Engineer: The target is dihydrodipicolinate reductase from Roseobacteraceae: MSNRVAVTIAAAAALLVPQVAQAELKRIEDKSEFMQMVQGKTLSRPLVRLTVTADGRITGRGVTWDVTGSWDWKNGFFCRDLNWGGDDLGYNCQAVLANGSEMRFIADQGAGQSADFRLR

The starting nanobody, numbered sequentially rather than by an antibody scheme, is: EVQLVESGGGLVQPGGSLRLSCAASGGTSSNNSMGWFRQAPGKEREFVAAIRVRKGSTAYADSVKGRFTISADNSKNTAYLQMNSLKPEDTAVYYCAKLDGGYYYDWGQGTLVTVSS

In silico complex, binder last:
């Protein structure tokens, strides 16, 4: 007769709280991929909400003043003209990086200032 | 690029006044606006006031209207925030910002304002 002692596994529940991994932003060089990401969405960041539409328009607000403008896609860049509350902000072509929830615009074809927006 | 230096923060009693300054250097002549934001401990940075430098038009958060006045001296590349009738809820780090193109921000390092008896 052999007695086998059953080892009861006491499961110590280690509370593993997974860190929310932010998806890496990737360069968007294709116009149709860009439009697929922004269609029907609001680009938002503190005090700024913008809509970019397939008809080449930009609308929104910065602080309390209206943003209006136009855009086109040229050579892998988002190229836009903006007016902000009556101030002409000029023409600029920008590199676009994105993931499923965020979009980064980098002025001067990627050499300038950057702005990160949430896609909502 | 643009460097922003805030000054004028400090400790003040409720009902008191302070004047913040923000000196910009390396700035361009592009069509920019200047603004003030603040961040209280444990809260997100919030808008306080903005001025469109060319047009002189101003905007204020509802919580500061009638008490705070933003102004600019273009010859000194400086924006000011006159803060009157200060309340404990105005306690925060105040950041100057240069609002470029309606959606780019350059930030200063901040100046602490403490409103407490």
């Amino acid at each position: 007769m052999s007695n086998r002692v059953a080892v009861t596994i006491a499961a110590a529940a280690a509370l593993l709280v997974p860190q929310v991994a932010q998806a890496e932003l990737k360069r968007i060089e294709d116009k149709s991929e860009f439009m697929q990401m922004v269609q029907g969405k609001t680009l938002s960041r503190p005090l700024v909400r913008l809509t970019v539409t397939a008809d080449g328009r930009i609308t929104g607000r910065g602080v309390t003043w209206d943003v209006t403008g136009s855009w086109d896609w040229k050579n892998g860049f988002f190229c836009r003209d903006l007016n902000w509350g009556g101030d002409d902000l000029g023409y600029n072509c920008q590199a676009v990086l994105a993931n499923g929830s965020e979009m980064r615009f980098i002025a001067d074809q990627g050499a300038g200032q950057s702005a990160d927006f949430r896609l909502r | 690029e643009v460097q922003l230096v805030e000054s004028g923060g400090g400790l003040v009693q409720p009902g008191g006044s302070l004047r913040l300054s923000c000196a910009a250097s390396g700035g361009t002549s592009s069509n920019n606006s200047m603004g003030w934001f603040r961040q209280a401990p444990g809260k997100e940075r919030e808008f306080v006031a903005a001025i469109r430098v060319r047009k002189g038009s101003t905007a204020y958060a509802d919580s500061v209207k009638g008490r705070f006045t933003i102004s600019a001296d273009n010859s000194k590349n400086t924006a000011y925030l006159q803060m009157n009738s200060l309340k404990p809820e105005d306690t925060a780090v105040y950041y100057c910002a240069k609002l470029d193109g309606g959606y780019y921000y350059d930030w200063g390092q901040g100046t602490l304002v403490t409103v407490s008896s």

Analyst: Every structure and binding outcome here comes from computation, not measurement.

Engineer: Does G101V in CDR3 impair binding?

Analyst: No, predicted binding improves. Glycine only grazes the target's L89, whereas valine rests against its V67 and W84 and makes a backbone hydrogen bond to its R45. A small branched side chain plausibly suits this hydrophobic patch, though the pose also shifts, taking binder Y103 away from target L82 and F117. This becomes the best design so far.

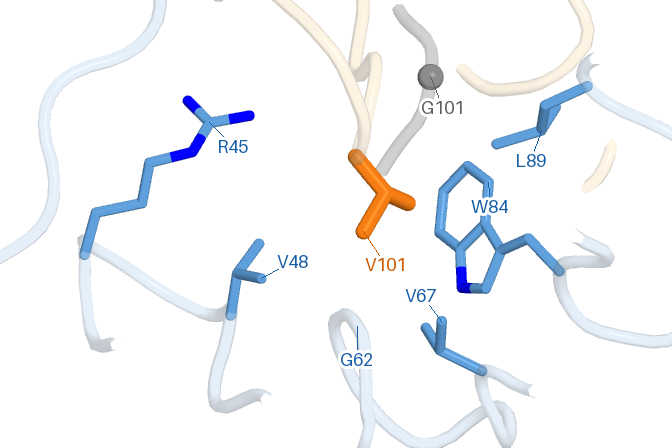
G101V near target R45, V67 and W84, with the old binder overlaid on the new pose, the old side chain gray, the new orange and target residues blue. In every panel, a dashed line is a polar contact in that particular model; the text counts only contacts that most of the models share.

Engineer: Is T58M in CDR2 likely to gain or lose affinity?

Analyst: Likely neither; predicted affinity holds. Threonine and methionine both just brush the target's W65, so the extra length finds little to grip. T58 stays.

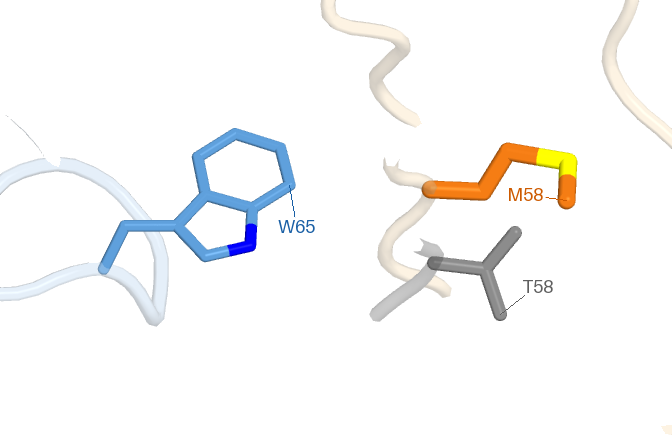
T58M beside target W65.

Engineer: What does Y104N in CDR3 do to the strength of the complex?

Analyst: It strengthens the modelled complex greatly. Tyrosine only skims target R45, Q113 and S114. Asparagine settles along the target strand from S114 to D116, pairing backbone to backbone with S114 and hydrogen-bonding to the S114 and D116 backbones and the D116 side chain. Its short amide seems well matched to an exposed strand edge. N104 joins V101 in the best design so far.

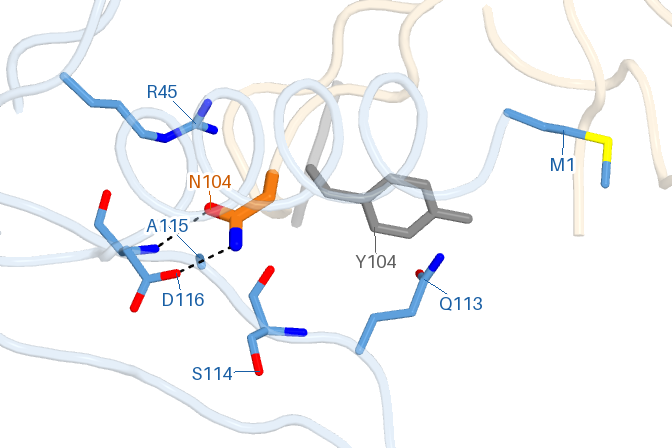
Y104N with target S114, A115 and D116.

Engineer: Does Y105I, next along CDR3, impair binding?

Analyst: No, predicted binding is left intact. Tyrosine lies against target R45 and hydrogen-bonds to the P46 backbone, while isoleucine hardly reaches either. Those contacts appear dispensable, but with no gain, Y105 stays.

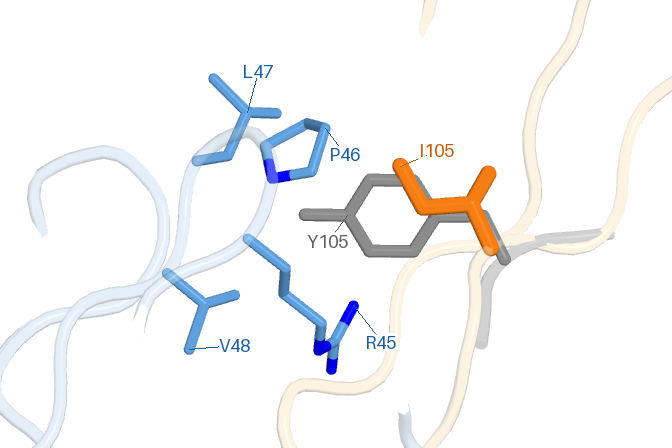
Y105I near target R45 and P46.

Engineer: Would you expect Y103T in CDR3 to gain or lose affinity?

Analyst: Neither, by the prediction. Threonine gives up the ring's contacts with target A107 and Q113 but keeps the backbone hydrogen bond to R45, which may be what matters here. It is not carried forward.

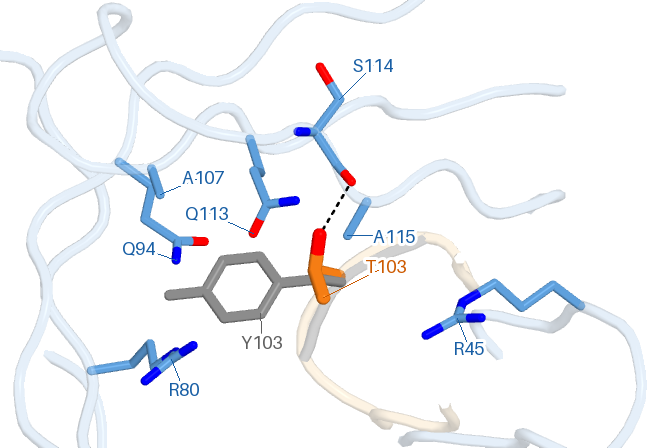
Y103T with target R45, A107 and Q113.

Engineer: How does T58K affect the strength of the complex?

Analyst: Nothing notable is predicted. Lysine, like threonine, has only fleeting contact with the target's W65, so its charge probably sits outside the interface. T58 remains.

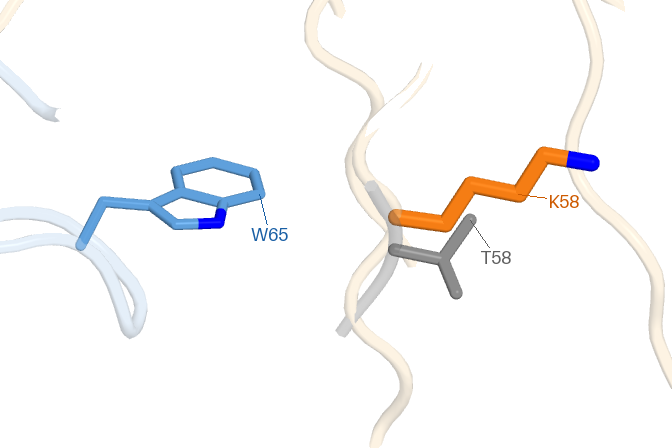
T58K beside target W65.

Engineer: Does D100E/G102T in CDR3 impair binding?

Analyst: Yes, predicted binding is impaired. Glutamate preserves aspartate's backbone hydrogen bond to target R45. Threonine presses against and hydrogen-bonds to target R80, which glycine scarcely reaches, while binder V101 trades target V48 for L50. Added bulk may displace the loop, but neither replacement is isolated. Both are dropped.

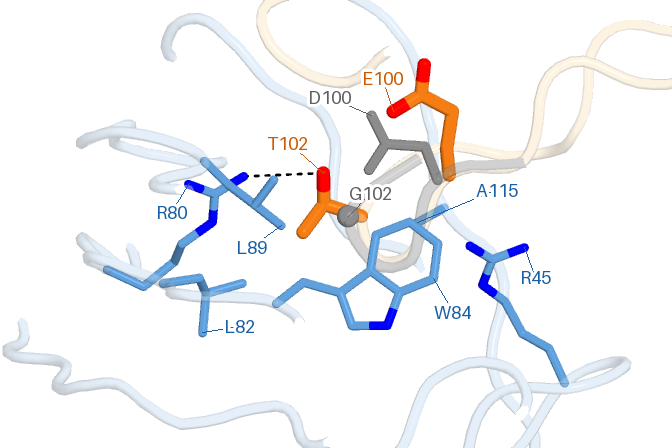
D100E/G102T near target R45, R80 and L82.

Engineer: Assess whether T58I/L99R, in CDR2 and CDR3, gains or loses affinity.

Analyst: It is predicted to lose a great deal. The variant cannot be placed reliably on the target, so its contacts are unknown. Leucine sits lightly by target L47, V63 and W84, a greasy setting for arginine's charge. Since position 58 tolerates methionine and lysine, L99R is the likelier cause, though that is an inference. Neither is kept.

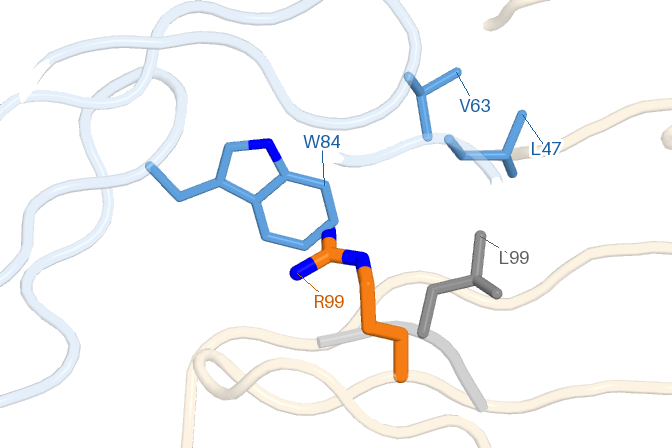
L99R laid onto the earlier design's pose, near target L47, V63 and W84.

Engineer: What does K55Y in CDR2 do to the complex?

Analyst: Its computed strength changes little. Lysine's hydrogen bond to the target's G85 backbone gives way to one from tyrosine to D87, which also gains a salt bridge from binder R54. This looks like an even exchange of polar contacts, and K55 stays.

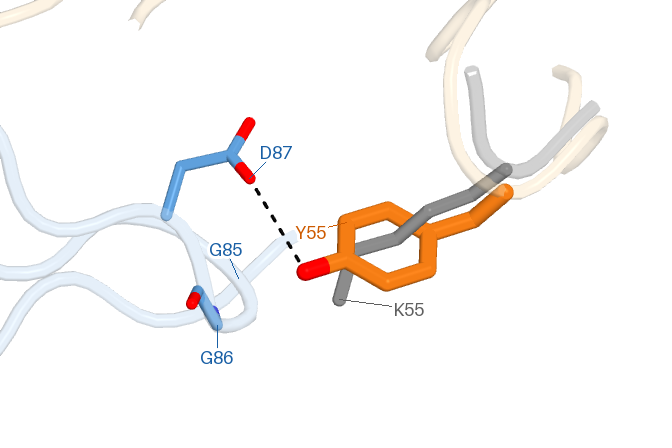
K55Y with target G85, G86 and D87.

Engineer: Is binding impaired by Y103H?

Analyst: No, it holds in the prediction. Histidine retains the backbone bond to target R45 and the contact with Q113, losing A107. Again the side chain seems to matter little, and the best design so far is unchanged.

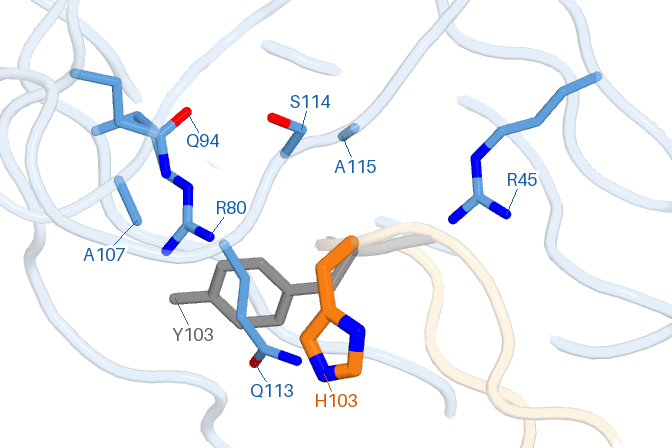
Y103H with target R45, A107 and Q113.

Engineer: Is S57M in CDR2 likely to gain or lose affinity?

Analyst: Predicted affinity is about the same. Serine already lies against the target's W65, and methionine does likewise, apparently adding nothing useful. S57 stays.

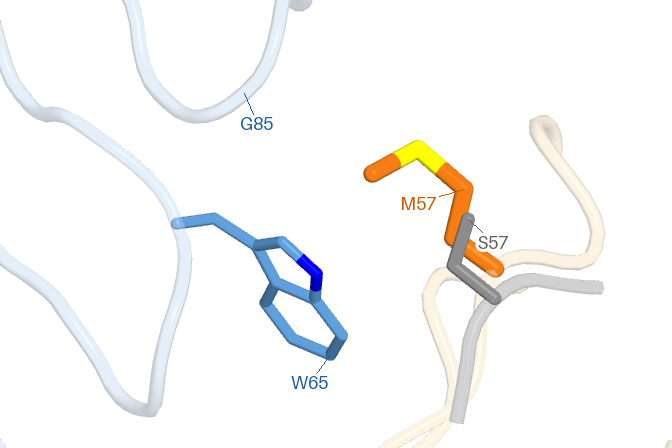
S57M near target W65 and G85.

Engineer: What does Y105S do to the strength of the complex?

Analyst: Nothing notable in the model. Serine loses the hydrogen bond to target P46 and only grazes R45. As with isoleucine, the ring seems expendable, but the replacement is not adopted.

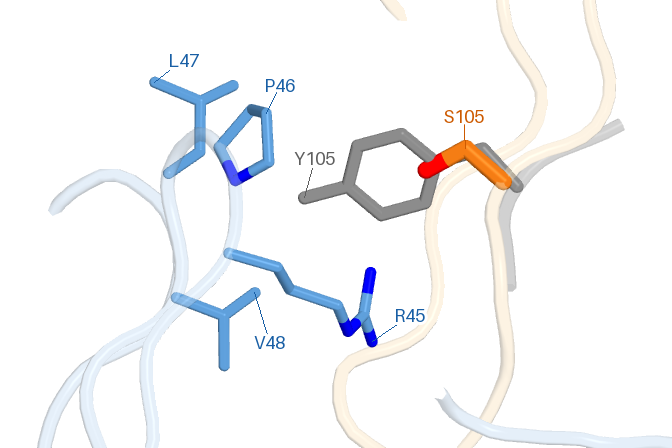
Y105S near target R45 and P46.

Engineer: Does R52W/V101W, in CDR2 and CDR3, impair binding?

Analyst: Yes, binding is predicted to weaken. W52 still lies against target W65 and G85, but loses arginine's salt bridge to D87 and hydrogen bond to the W84 backbone. W101 keeps target W84 but exchanges V48 and V67 for L47, V63 and W65, and the backbone bonds from binder positions 100 and 101 to target R45 vanish. Either replacement could be responsible, and new salt bridges from binder R54 and K55 to D87 do not make up for it. Both are discarded.

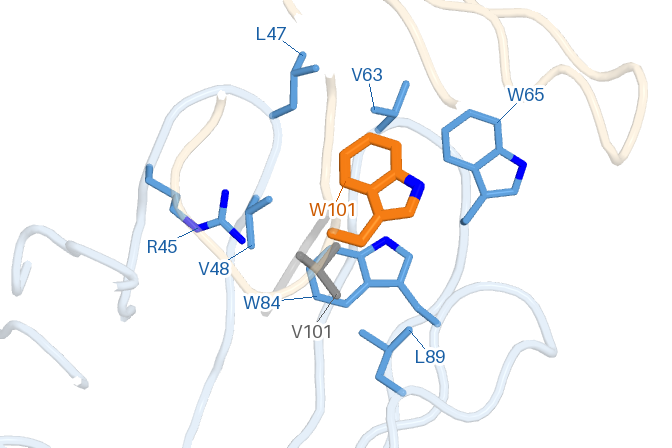
V101W with target R45, L47, V48, V63, W65 and W84.

Engineer: Should S33T/Y103S, in CDR1 and CDR3, gain or lose affinity?

Analyst: It is predicted to gain. Threonine sits against target W84, as serine does. S103 keeps the backbone bond to target R45 while shedding A107 and Q113, and binder K55 gains a salt bridge to D87. That bridge also appears in neutral variants, so the contacts don't explain the gain, and neither replacement can take sole credit. Both enter the best design so far.

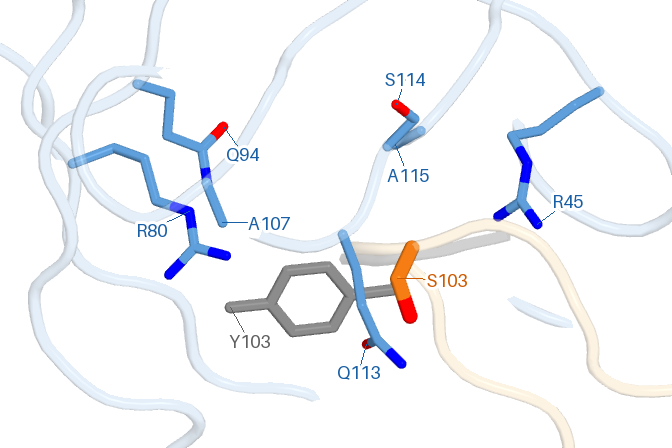
Y103S with target R45, A107 and Q113.

Engineer: What does R52L/N104Y do to the strength of the complex?

Analyst: It weakens the predicted complex sharply. Leucine keeps target W65 and G85 but cannot bond to D87 or the W84 backbone as arginine does. Tyrosine retains backbone pairing with target S114 but loses asparagine's other hydrogen bonds and its contacts with A115 and D116. The earlier Y104N result suggests this reversal is costly, while R52L's share is unknown. Neither is kept.

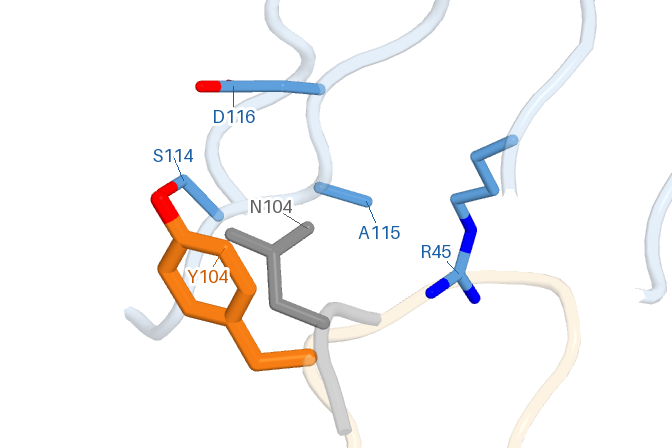
N104Y with target S114, A115 and D116.

Engineer: Does G102Q in CDR3 impair binding?

Analyst: Yes, severely, according to the prediction. Glycine only skims target R80, L82 and A115. Glutamine hydrogen-bonds to R80 and Q94 and lies against R80, L82 and F117, so the new contacts don't explain the loss. The loop may need glycine's small size or backbone flexibility, which would also fit the variant containing G102T. G102 stays.

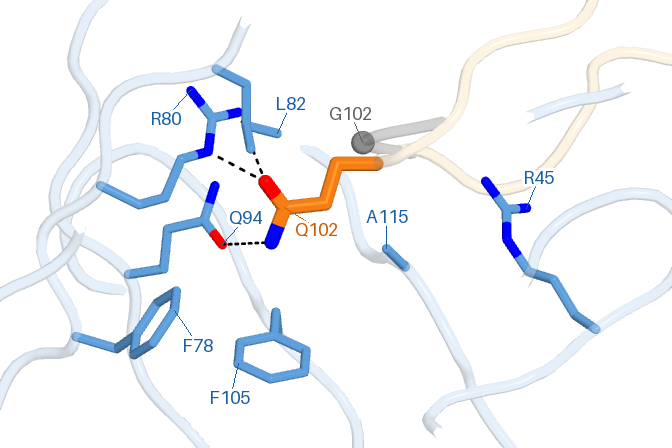
G102Q with target R80, L82 and Q94.

Engineer: Which design is best overall?

Analyst: S33T/G101V/Y103S/Y104N, predicted to bind far better than the start, with a confidently modelled interface: EVQLVESGGGLVQPGGSLRLSCAASGGTSSNNTMGWFRQAPGKEREFVAAIRVRKGSTAYADSVKGRFTISADNSKNTAYLQMNSLKPEDTAVYYCAKLDVGSNYDWGQGTLVTVSS

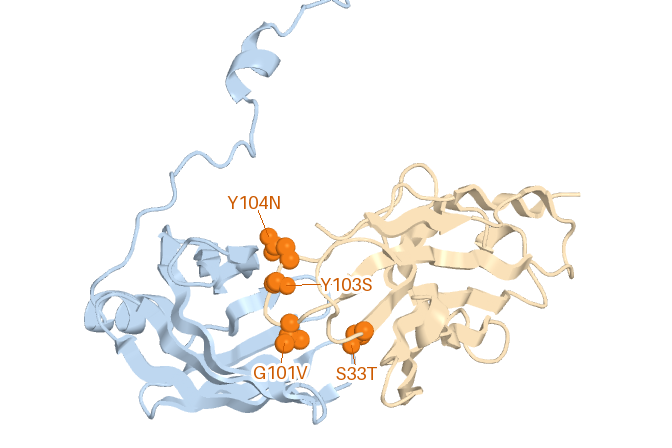
The final complex, with the target pale blue, the binder pale orange and side chains that differ from the start as orange spheres.

Engineer: What does this target want from a binder?

Analyst: The predictions favor a compact CDR3: a short amide at 104 for the target's S114–D116 strand, a modest hydrophobe at 101 for its V48, V67 and W84, and glycine at 102. Binder positions 100 and 103 hold target R45 through their backbones, and small residues suffice at 103.

Around that core, binder T33 meets target W84, framework F37 and F47 cover target L47, and CDR2 lies over target W65, with R52 and K55 pairing with D87. Positions 55, 57, 58 and 105 tolerate the single replacements tried, without benefit.

The predictions disfavor glutamine at 102 and tyrosine at 104. Paired replacements also suggest, less firmly, avoiding threonine at 102, positive charge at 99, a bulky ring at 101 and loss of arginine at 52.